Substitutions in a minibinder against a DUF1801 domain-containing protein

The target was a DUF1801 domain-containing protein from Alphaproteobacteria.

Target sequence: MSELEPIFAALRPLFERHARSCVVTADSPTAYYLGTHEVRAKDGYRTSFGGVEIKKNYVSAHVIPVYVHPDMLAPLSAALVKRMQGKSCFNFAKVDAPLFAELGALIDAGAARFRADGRLSP

Starting binder sequence: DLPFPLEFYNFKGGPYADYYLILAGLYRMYERARAAGDEEAMRRLERAIRQAQAAFDAEMRRQQ

Predicted complex (target, then binder):
Amino acid sequence: MSELEPIFAALRPLFERHARSCVVTADSPTAYYLGTHEVRAKDGYRTSFGGVEIKKNYVSAHVIPVYVHPDMLAPLSAALVKRMQGKSCFNFAKVDAPLFAELGALIDAGAARFRADGRLSP
Amino acid sequence: DLPFPLEFYNFKGGPYADYYLILAGLYRMYERARAAGDEEAMRRLERAIRQAQAAFDAEMRRQQ
Repeated sequence: MSELEPIFAALRPLFERHARSCVVTADSPTAYYLGTHEVRAKDGYRTSFGGVEIKKNYVSAHVIPVYVHPDMLAPLSAALVKRMQGKSCFNFAKVDAPLFAELGALIDAGAARFRADGRLSP
Repeated sequence: DLPFPLEFYNFKGGPYADYYLILAGLYRMYERARAAGDEEAMRRLERAIRQAQAAFDAEMRRQQ
């Protein structure tokens, strides 16, 4: 069993609980992604809510609401910010339950912000 | 060898629900490791589960 599989298994449910408000756009043993209900008329592109995916050396969790609303980063712990790459991705190489719980709260706050924006179903 | 059944963590909403979901994922991996006879993975997962349970207990004390 890869050391990354437990990380993915622990993080995936934190996204899955928002599936009813979103559109599931990837669902595999290595990737779980959610899209919004917002589809661009010009090219039909469905905007992303985020998701989680096993990469070569880490598990990457994407929380797109923090890219759209960067003020959401202000209350994050230094430990969680240290895992960021780019503006909305968090990379993990080990299981860290308190850090994952903090991420789960961030995902929930992101869903609430996107719902208020009209991007997700109620 | 796991200390608690998952139903002990079946709390509704809030930060407790996050720890329940995290533990549910880890327990699923532990059962896969056990079914495969992967004892090294079982030991790593047991440590991760115990750490998560301790973090949950600490969070319960803070929230009261």

All structures and effects described here were obtained by computation, not by experiment.

Round 1. D18L replaced an aspartate in helix 2 of the binder with leucine. The starting design could not be placed reliably on the target, so the aspartate had no assignable contacts. The variant was predicted to be affinity-lowering, and the start remained the running best. Its placement was also uncertain, leaving no structural explanation for the cost of exchanging a charge for a hydrophobic group.

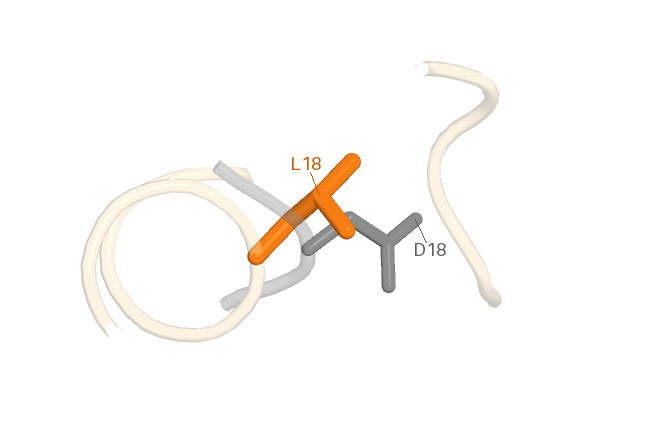
Close-up of D18L, with the old side chain in gray and the new one in orange; target residues, blue in the close-ups, are too distant to be drawn here. Throughout, dashed lines are the polar contacts of just the one model drawn; only those that persist from model to model count as bonds in the text.

Round 2. L26W put tryptophan in place of a helix 2 leucine whose contacts were likewise undefined. The modelled grip on the target loosened, and the substitution was dropped. No dependable binding mode emerged. The indole ring may have been too bulky for the position, although there were no contacts to confirm this.

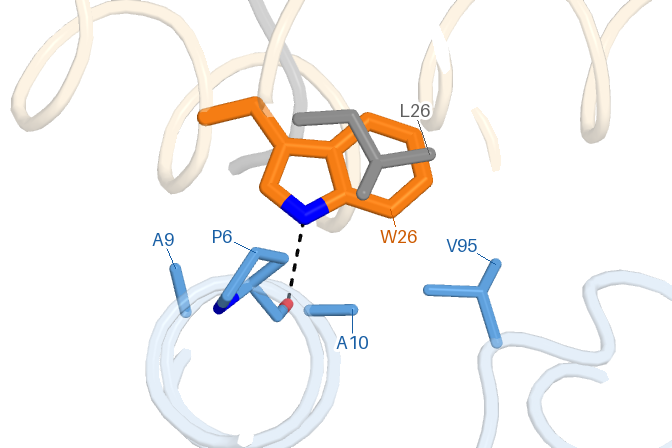
Binder substitution L26W, shown with target P6, A9, A10 and V95.

Round 3. A52W exchanged an alanine in binder helix 3, with no established target partner, for tryptophan. Predicted affinity decreased relative to the running best. The geometry of the complex stayed unresolved, so it can only be inferred that the step from a methyl group to the largest side chain was more than this position could accommodate.

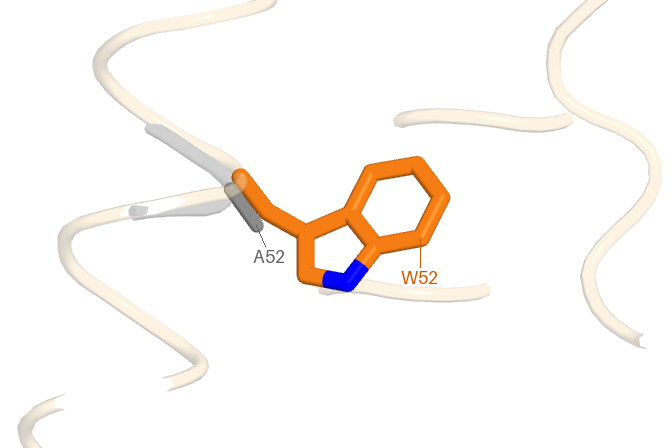
Binder substitution A52W, with the old binder laid onto the new pose and no target residue near enough to draw.

Round 4. L21E introduced glutamate at a helix 2 leucine for which no contacts could be assigned. The prediction made it a loser for binding the target. This variant also lacked a reliable placement. A carboxylate is costly to bury where a leucine would pack, which is one possible reason, but the model could not establish it.

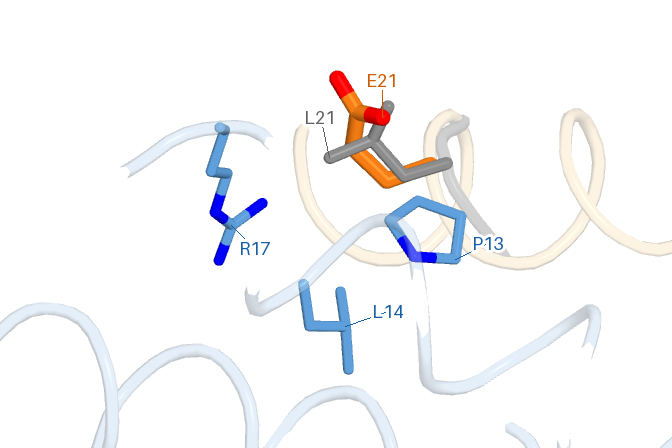
Binder substitution L21E, shown with target P13, L14 and R17.

Round 5. I22M changed a helix 2 isoleucine, again without defined contacts, to methionine. The variant was predicted to be strongly affinity-enhancing and became the running best. The binder now adopted a well-defined position, with its M22 resting against target A10, L14, A97, F100 and A101. These helical residues from two distant stretches of the target sequence formed a single hydrophobic patch. Methionine is longer and more flexible than the β-branched isoleucine, and probably reached between the small alanines to the leucine and phenylalanine.

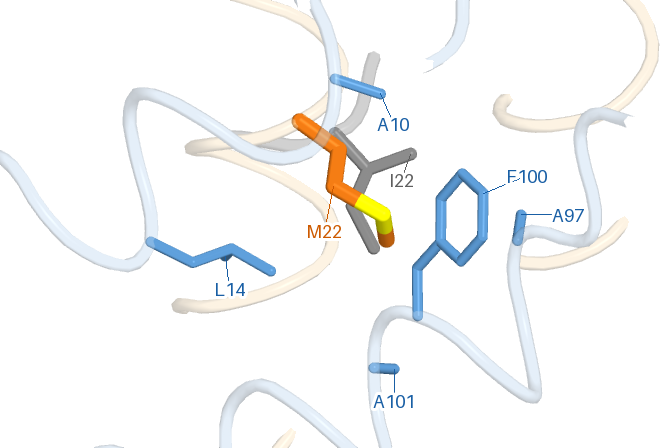
Binder substitution I22M, shown with target A10, L14, A97, F100 and A101.

Round 6. Y19V, made on the design carrying I22M, replaced a helix 2 tyrosine that lay against target A97 and A101. The predicted grip loosened greatly, and the binder could no longer be positioned with confidence. Alanines leave a low, nonpolar surface on a helix that a broad ring can cover, and valine was probably too short to do the same.

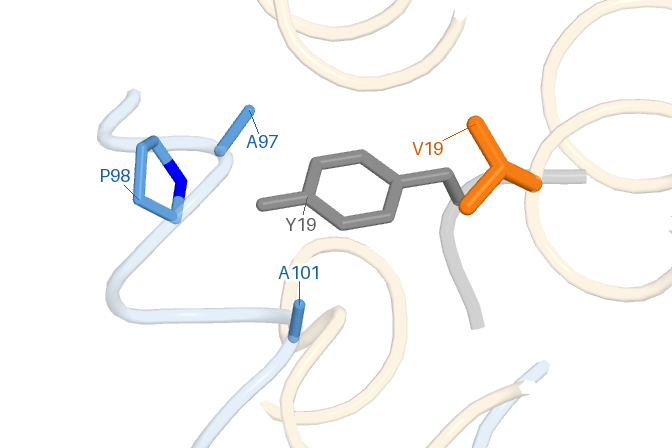
Binder substitution Y19V, overlaid on the earlier pose with target A97, P98 and A101.

Round 7. Y19I put isoleucine at the same position, in place of the ring that covered target A97 and A101. Computed affinity fell far below that of the running best, and Y19 was retained. The binding mode again became uncertain. One carbon more than valine did not compensate, suggesting that hydrophobicity alone was insufficient and that the reach or flat shape of tyrosine mattered. Both replacements were also β-branched, which may have fitted this part of the helix poorly.

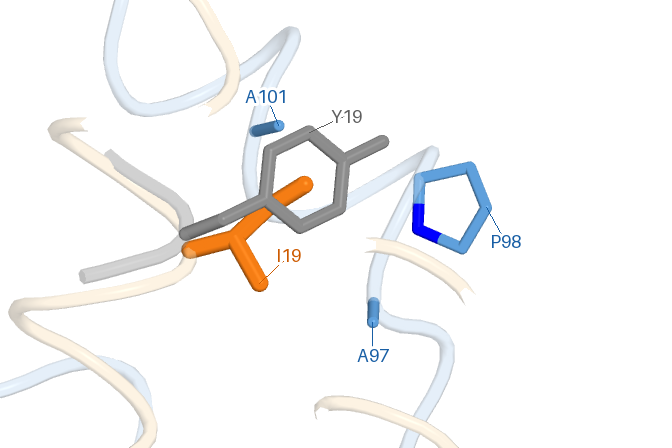
Binder substitution Y19I, shown with target A97, P98 and A101.

Round 8. L26G removed the side chain of a helix 2 leucine that, in the running best, contacted target P6 and A10. The variant was a heavy loser for predicted binding and had no trustworthy placement. Glycine offers nothing to cover the proline ring and alanine methyl group, and its flexibility tends to destabilize helices. Either effect could have contributed.

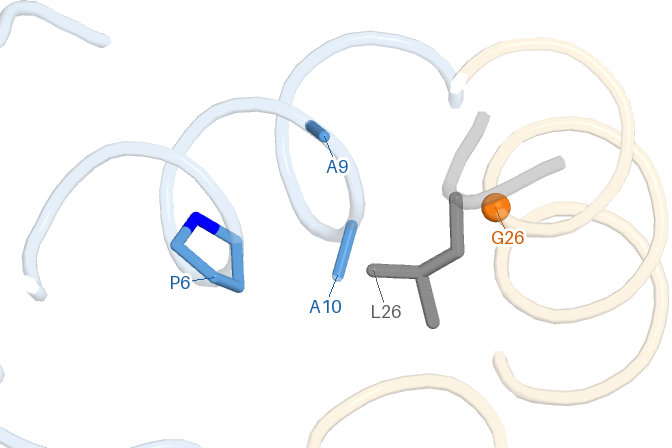
Binder substitution L26G, overlaid on the earlier pose with target P6, A9 and A10.

Round 9. D18M replaced the helix 2 aspartate, which now sat against target L14, A101 and G104, formed a salt bridge with target R17 and lay near the like charge of target D108. The variant was predicted to be strongly affinity-lowering. Its position on the target was too uncertain to yield new contacts. Methionine could not keep the salt bridge, but charge and shape changed together, so that loss need not have been the cause. The longer side chain may simply have fitted poorly where the binder approached the target closely.

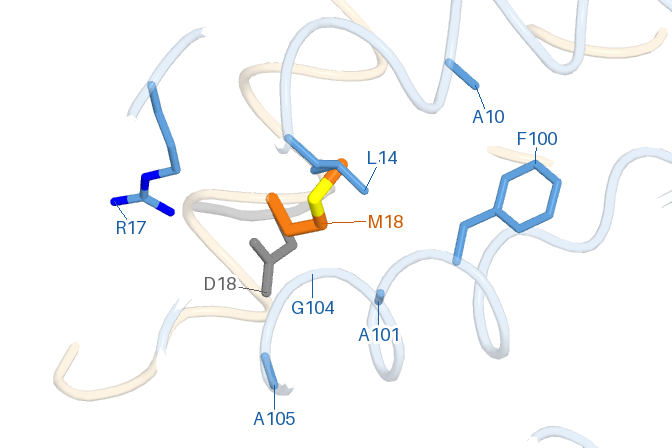
Binder substitution D18M, overlaid on the earlier pose with target residues including L14, R17, A101 and G104.

Round 10. A55I enlarged a helix 3 alanine that rested on target P98. The modelled grip loosened sharply, and the complex lost its defined arrangement. A methyl group lets a helix come close to a rigid proline ring, and the branched isoleucine probably held the two surfaces apart.

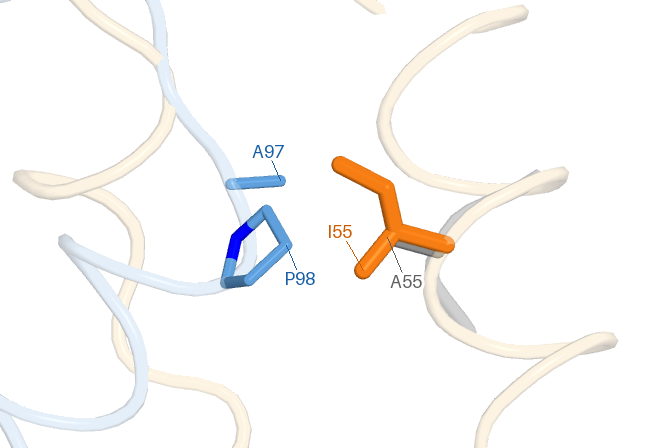
Binder substitution A55I, overlaid on the earlier pose with target A97 and P98.

Round 11. D38S changed an aspartate in a binder loop, which only grazed target M1, to serine. Predicted affinity decreased relative to the running best. The serine made no persistent contact with the target, and elsewhere binder D18 lost its packing against target L14. So marginal an original contact did not readily explain the result, and an indirect effect on the loop or the seating of the helices was possible.

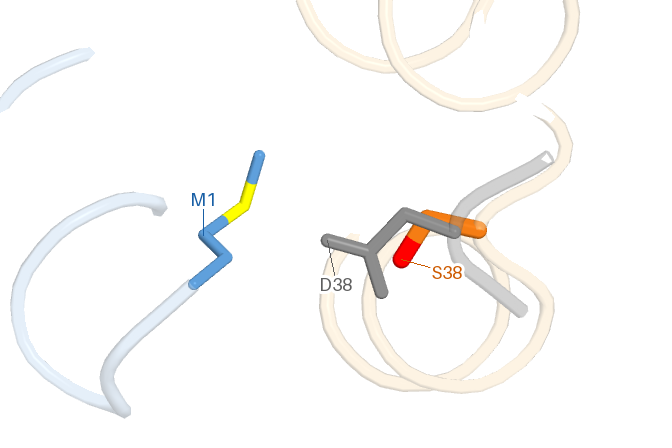
Binder substitution D38S, shown with target M1.

Round 12. M29A shortened a helix 2 methionine that leaned on target E5 and A9. It was a winner for predicted binding by a wide margin, and I22M + M29A became the running best. The alanine only brushed the same two target residues, so the gain came with less contact at this position. A plausible reading is that methionine had crowded the target helix, whereas alanine, itself a good helix former, let the rest of binder helix 2 settle more comfortably.

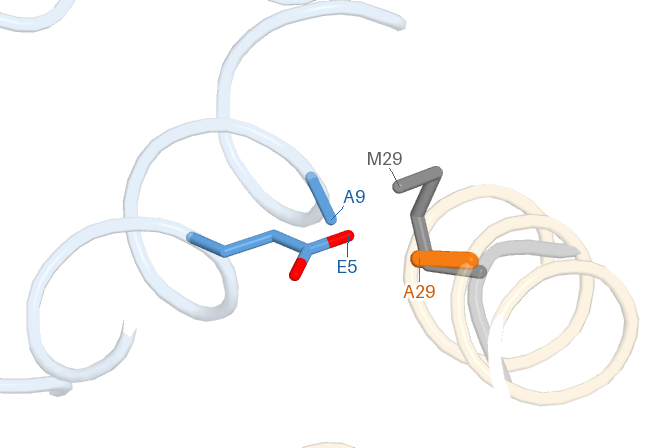
Binder substitution M29A, shown with target E5 and A9.

Round 13. R44Y replaced a helix 3 arginine that hydrogen-bonded to the backbone of target S2 and lay along target S2 and E3. The calculation classed the variant as strongly affinity-lowering. Tyrosine contacted target S2, E3 and P6, but the hydrogen bond was gone. Binder L21 also lost contact with target P13, and binder R28 was no longer near the like charge of target R12. These distant changes suggested a shift of the binder, with the flexible, positive arginine probably better suited to holding the target's N-terminal loop and its acidic E3.

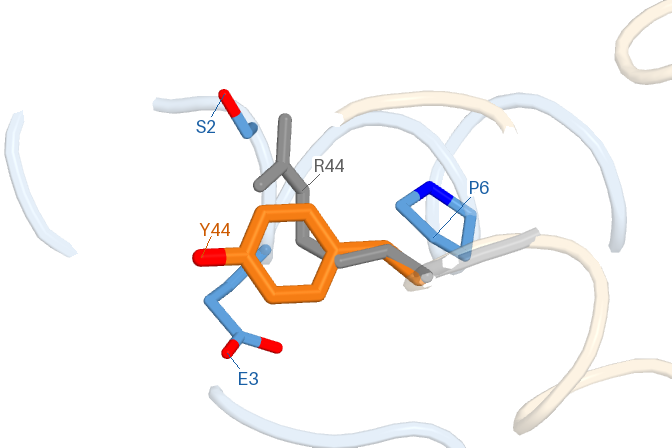
Binder substitution R44Y, shown with target S2, E3 and P6.

Round 14. L45I exchanged a helix 3 leucine, packed against target P6, for its isomer. The predicted grip on the target loosened. Isoleucine made only glancing contact with the proline. Since size and hydrophobicity were essentially unchanged, the likely cause was shape: moving the branch toward the backbone left less bulk where the side chain met the ring.

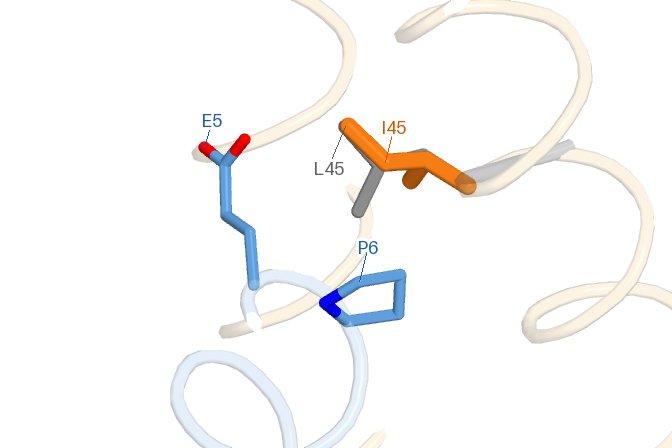
Binder substitution L45I, shown with target E5 and P6.

Round 15. Q51W replaced a helix 3 glutamine that hydrogen-bonded to the backbone of target V95 and A97 and also rested on V95. Computed affinity decreased relative to the running best. Despite its size, tryptophan found no lasting contact with the target. Exposed backbone is well served by a slim amide that can both donate and accept hydrogen bonds, and the rigid indole apparently could not take over that role.

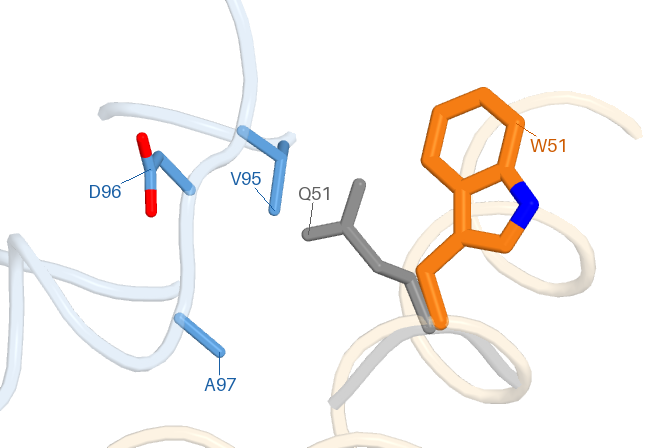
Binder substitution Q51W, shown with target V95, D96 and A97.

Round 16. L26Y placed tyrosine at the helix 2 leucine that covered target P6 and A10. The prediction made it a loser by a large margin, with no reliable binding geometry. Tryptophan, glycine and tyrosine had now each fared worse than leucine, although on different backgrounds. Together they suggested a site that needed filling by a medium aliphatic side chain and had little room for an aromatic ring.

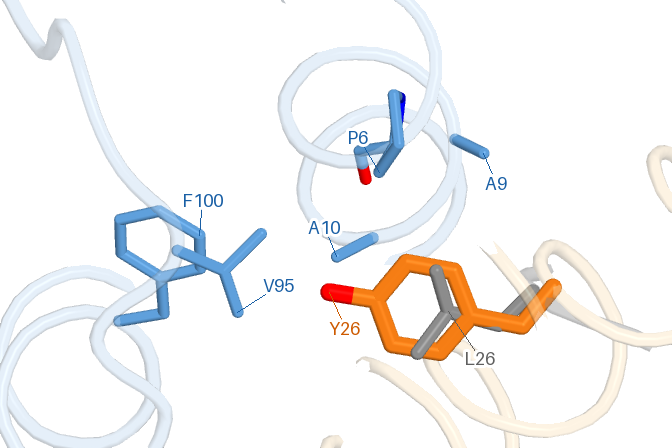
Binder substitution L26Y, overlaid on the earlier pose with target P6, A9, A10, V95 and F100.

Round 17. G25F added an aromatic side chain at a helix 2 glycine that lightly touched target A9 and P13. The variant was predicted to be strongly affinity-lowering and could not be placed with confidence. A glycine that touches the target at all implies a close approach of the backbone. The sparse contact therefore probably reflected a tight spot, in which phenylalanine would collide with the target helix.

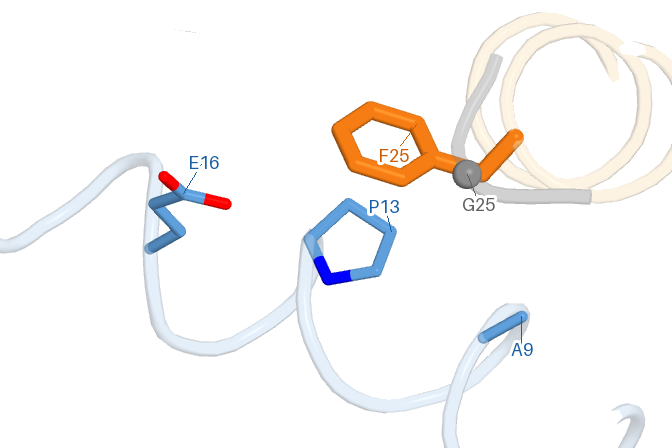
Binder substitution G25F, shown with target A9, P13 and E16.

Round 18. A52V added two methyl groups to a helix 3 alanine that just reached target A97. The modelled grip tightened, and I22M + M29A + A52V became the running best. Valine packed against target A97, and new contacts appeared near the binder's N-terminus: binder L2 met target P13, binder L6 lay against target R17, and binder N10 hydrogen-bonded to that arginine. Valine probably filled a small gap and adjusted the seating of the binder, whereas the tryptophan of round 3 may have exceeded the available space.

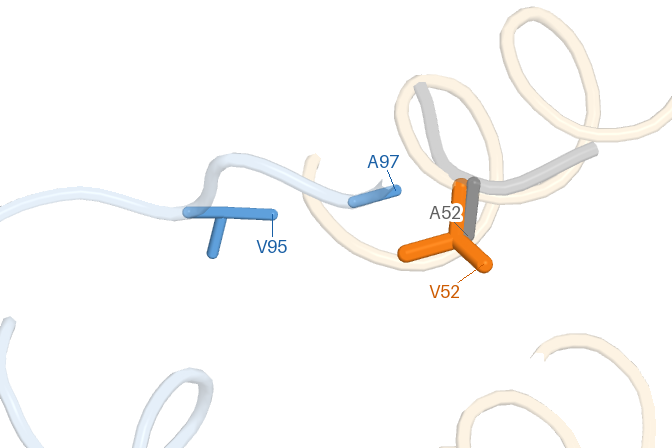
Binder substitution A52V, shown with target V95 and A97.

Round 19. D18V replaced the helix 2 aspartate that contacted target L14, A101 and G104, paired with target R17 and lay near target D108. Predicted affinity roughly matched that of the running best, and the substitution was not carried forward. Valine kept the packing on target L14, A101 and G104, and binder M22 regained contact with target L14. The salt bridge disappeared, as did the contacts made by binder L2, L6 and N10. Nonpolar packing and relief from repulsion by target D108 may have offset these losses. The charge thus appeared dispensable, and the poorer results with leucine and methionine, on earlier backgrounds, pointed to a preference for a short side chain.

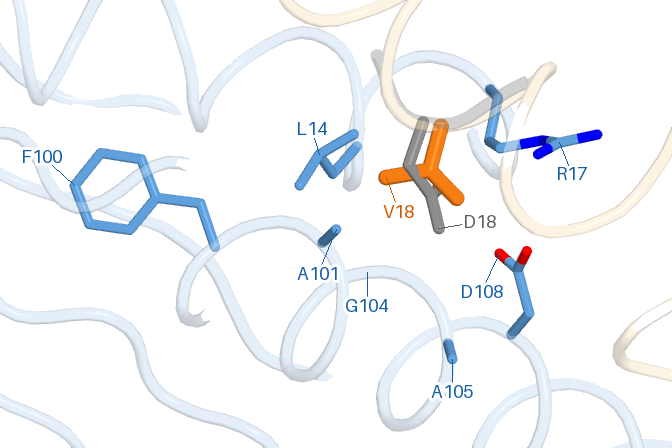
Binder substitution D18V, shown with target residues including L14, R17, A101, G104 and D108.

The best design overall was I22M + M29A + A52V. It ranked far above the start in predicted binding, and its interface was modelled with confidence.

Final binder sequence: DLPFPLEFYNFKGGPYADYYLMLAGLYRAYERARAAGDEEAMRRLERAIRQVQAAFDAEMRRQQ

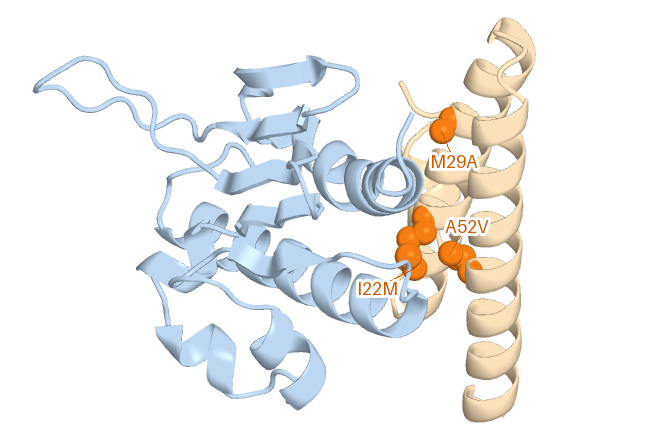
The whole final complex, with the target in pale blue, the binder in pale orange and the side chains changed by I22M + M29A + A52V as orange spheres.

For this target, the predictions favored close packing on a largely nonpolar helical surface rich in alanine and proline. On binder helix 2, they favored a long, flexible methionine at position 22 for the patch around target A10, A97, F100 and A101, a tyrosine at 19 over target A97 and A101, and a leucine at 26 against target P6 and A10. Leucine was preferred to glutamate at binder position 21, which faced target P13, L14 and R17. On binder helix 3, the preferred residues were leucine at 45 against target P6 and valine at 52 against target A97.

At the edges of the interface, the predictions favored polar side chains able to reach the target backbone. These were binder R44, which bonded to target M1 and S2 in the final model, and binder Q51, although it retained only its packing on target V95 there. Salt bridges from binder R28 to target E16 and from binder R47 to target E3 were also present, but neither residue was varied. Binder position 18 accepted a short side chain, either aspartate or valine, and loop position 38 did better with aspartate than with serine.

The predictions also favored small residues where the binder came close to the target: glycine at 25 and alanine at 29 and 55. The binder changes to avoid were added bulk at those three positions, aromatic rings at 26, 44, 51 and 52, longer hydrophobic side chains at 18, β-branched residues at 19, 22 and 45, and removal of the side chain at 26.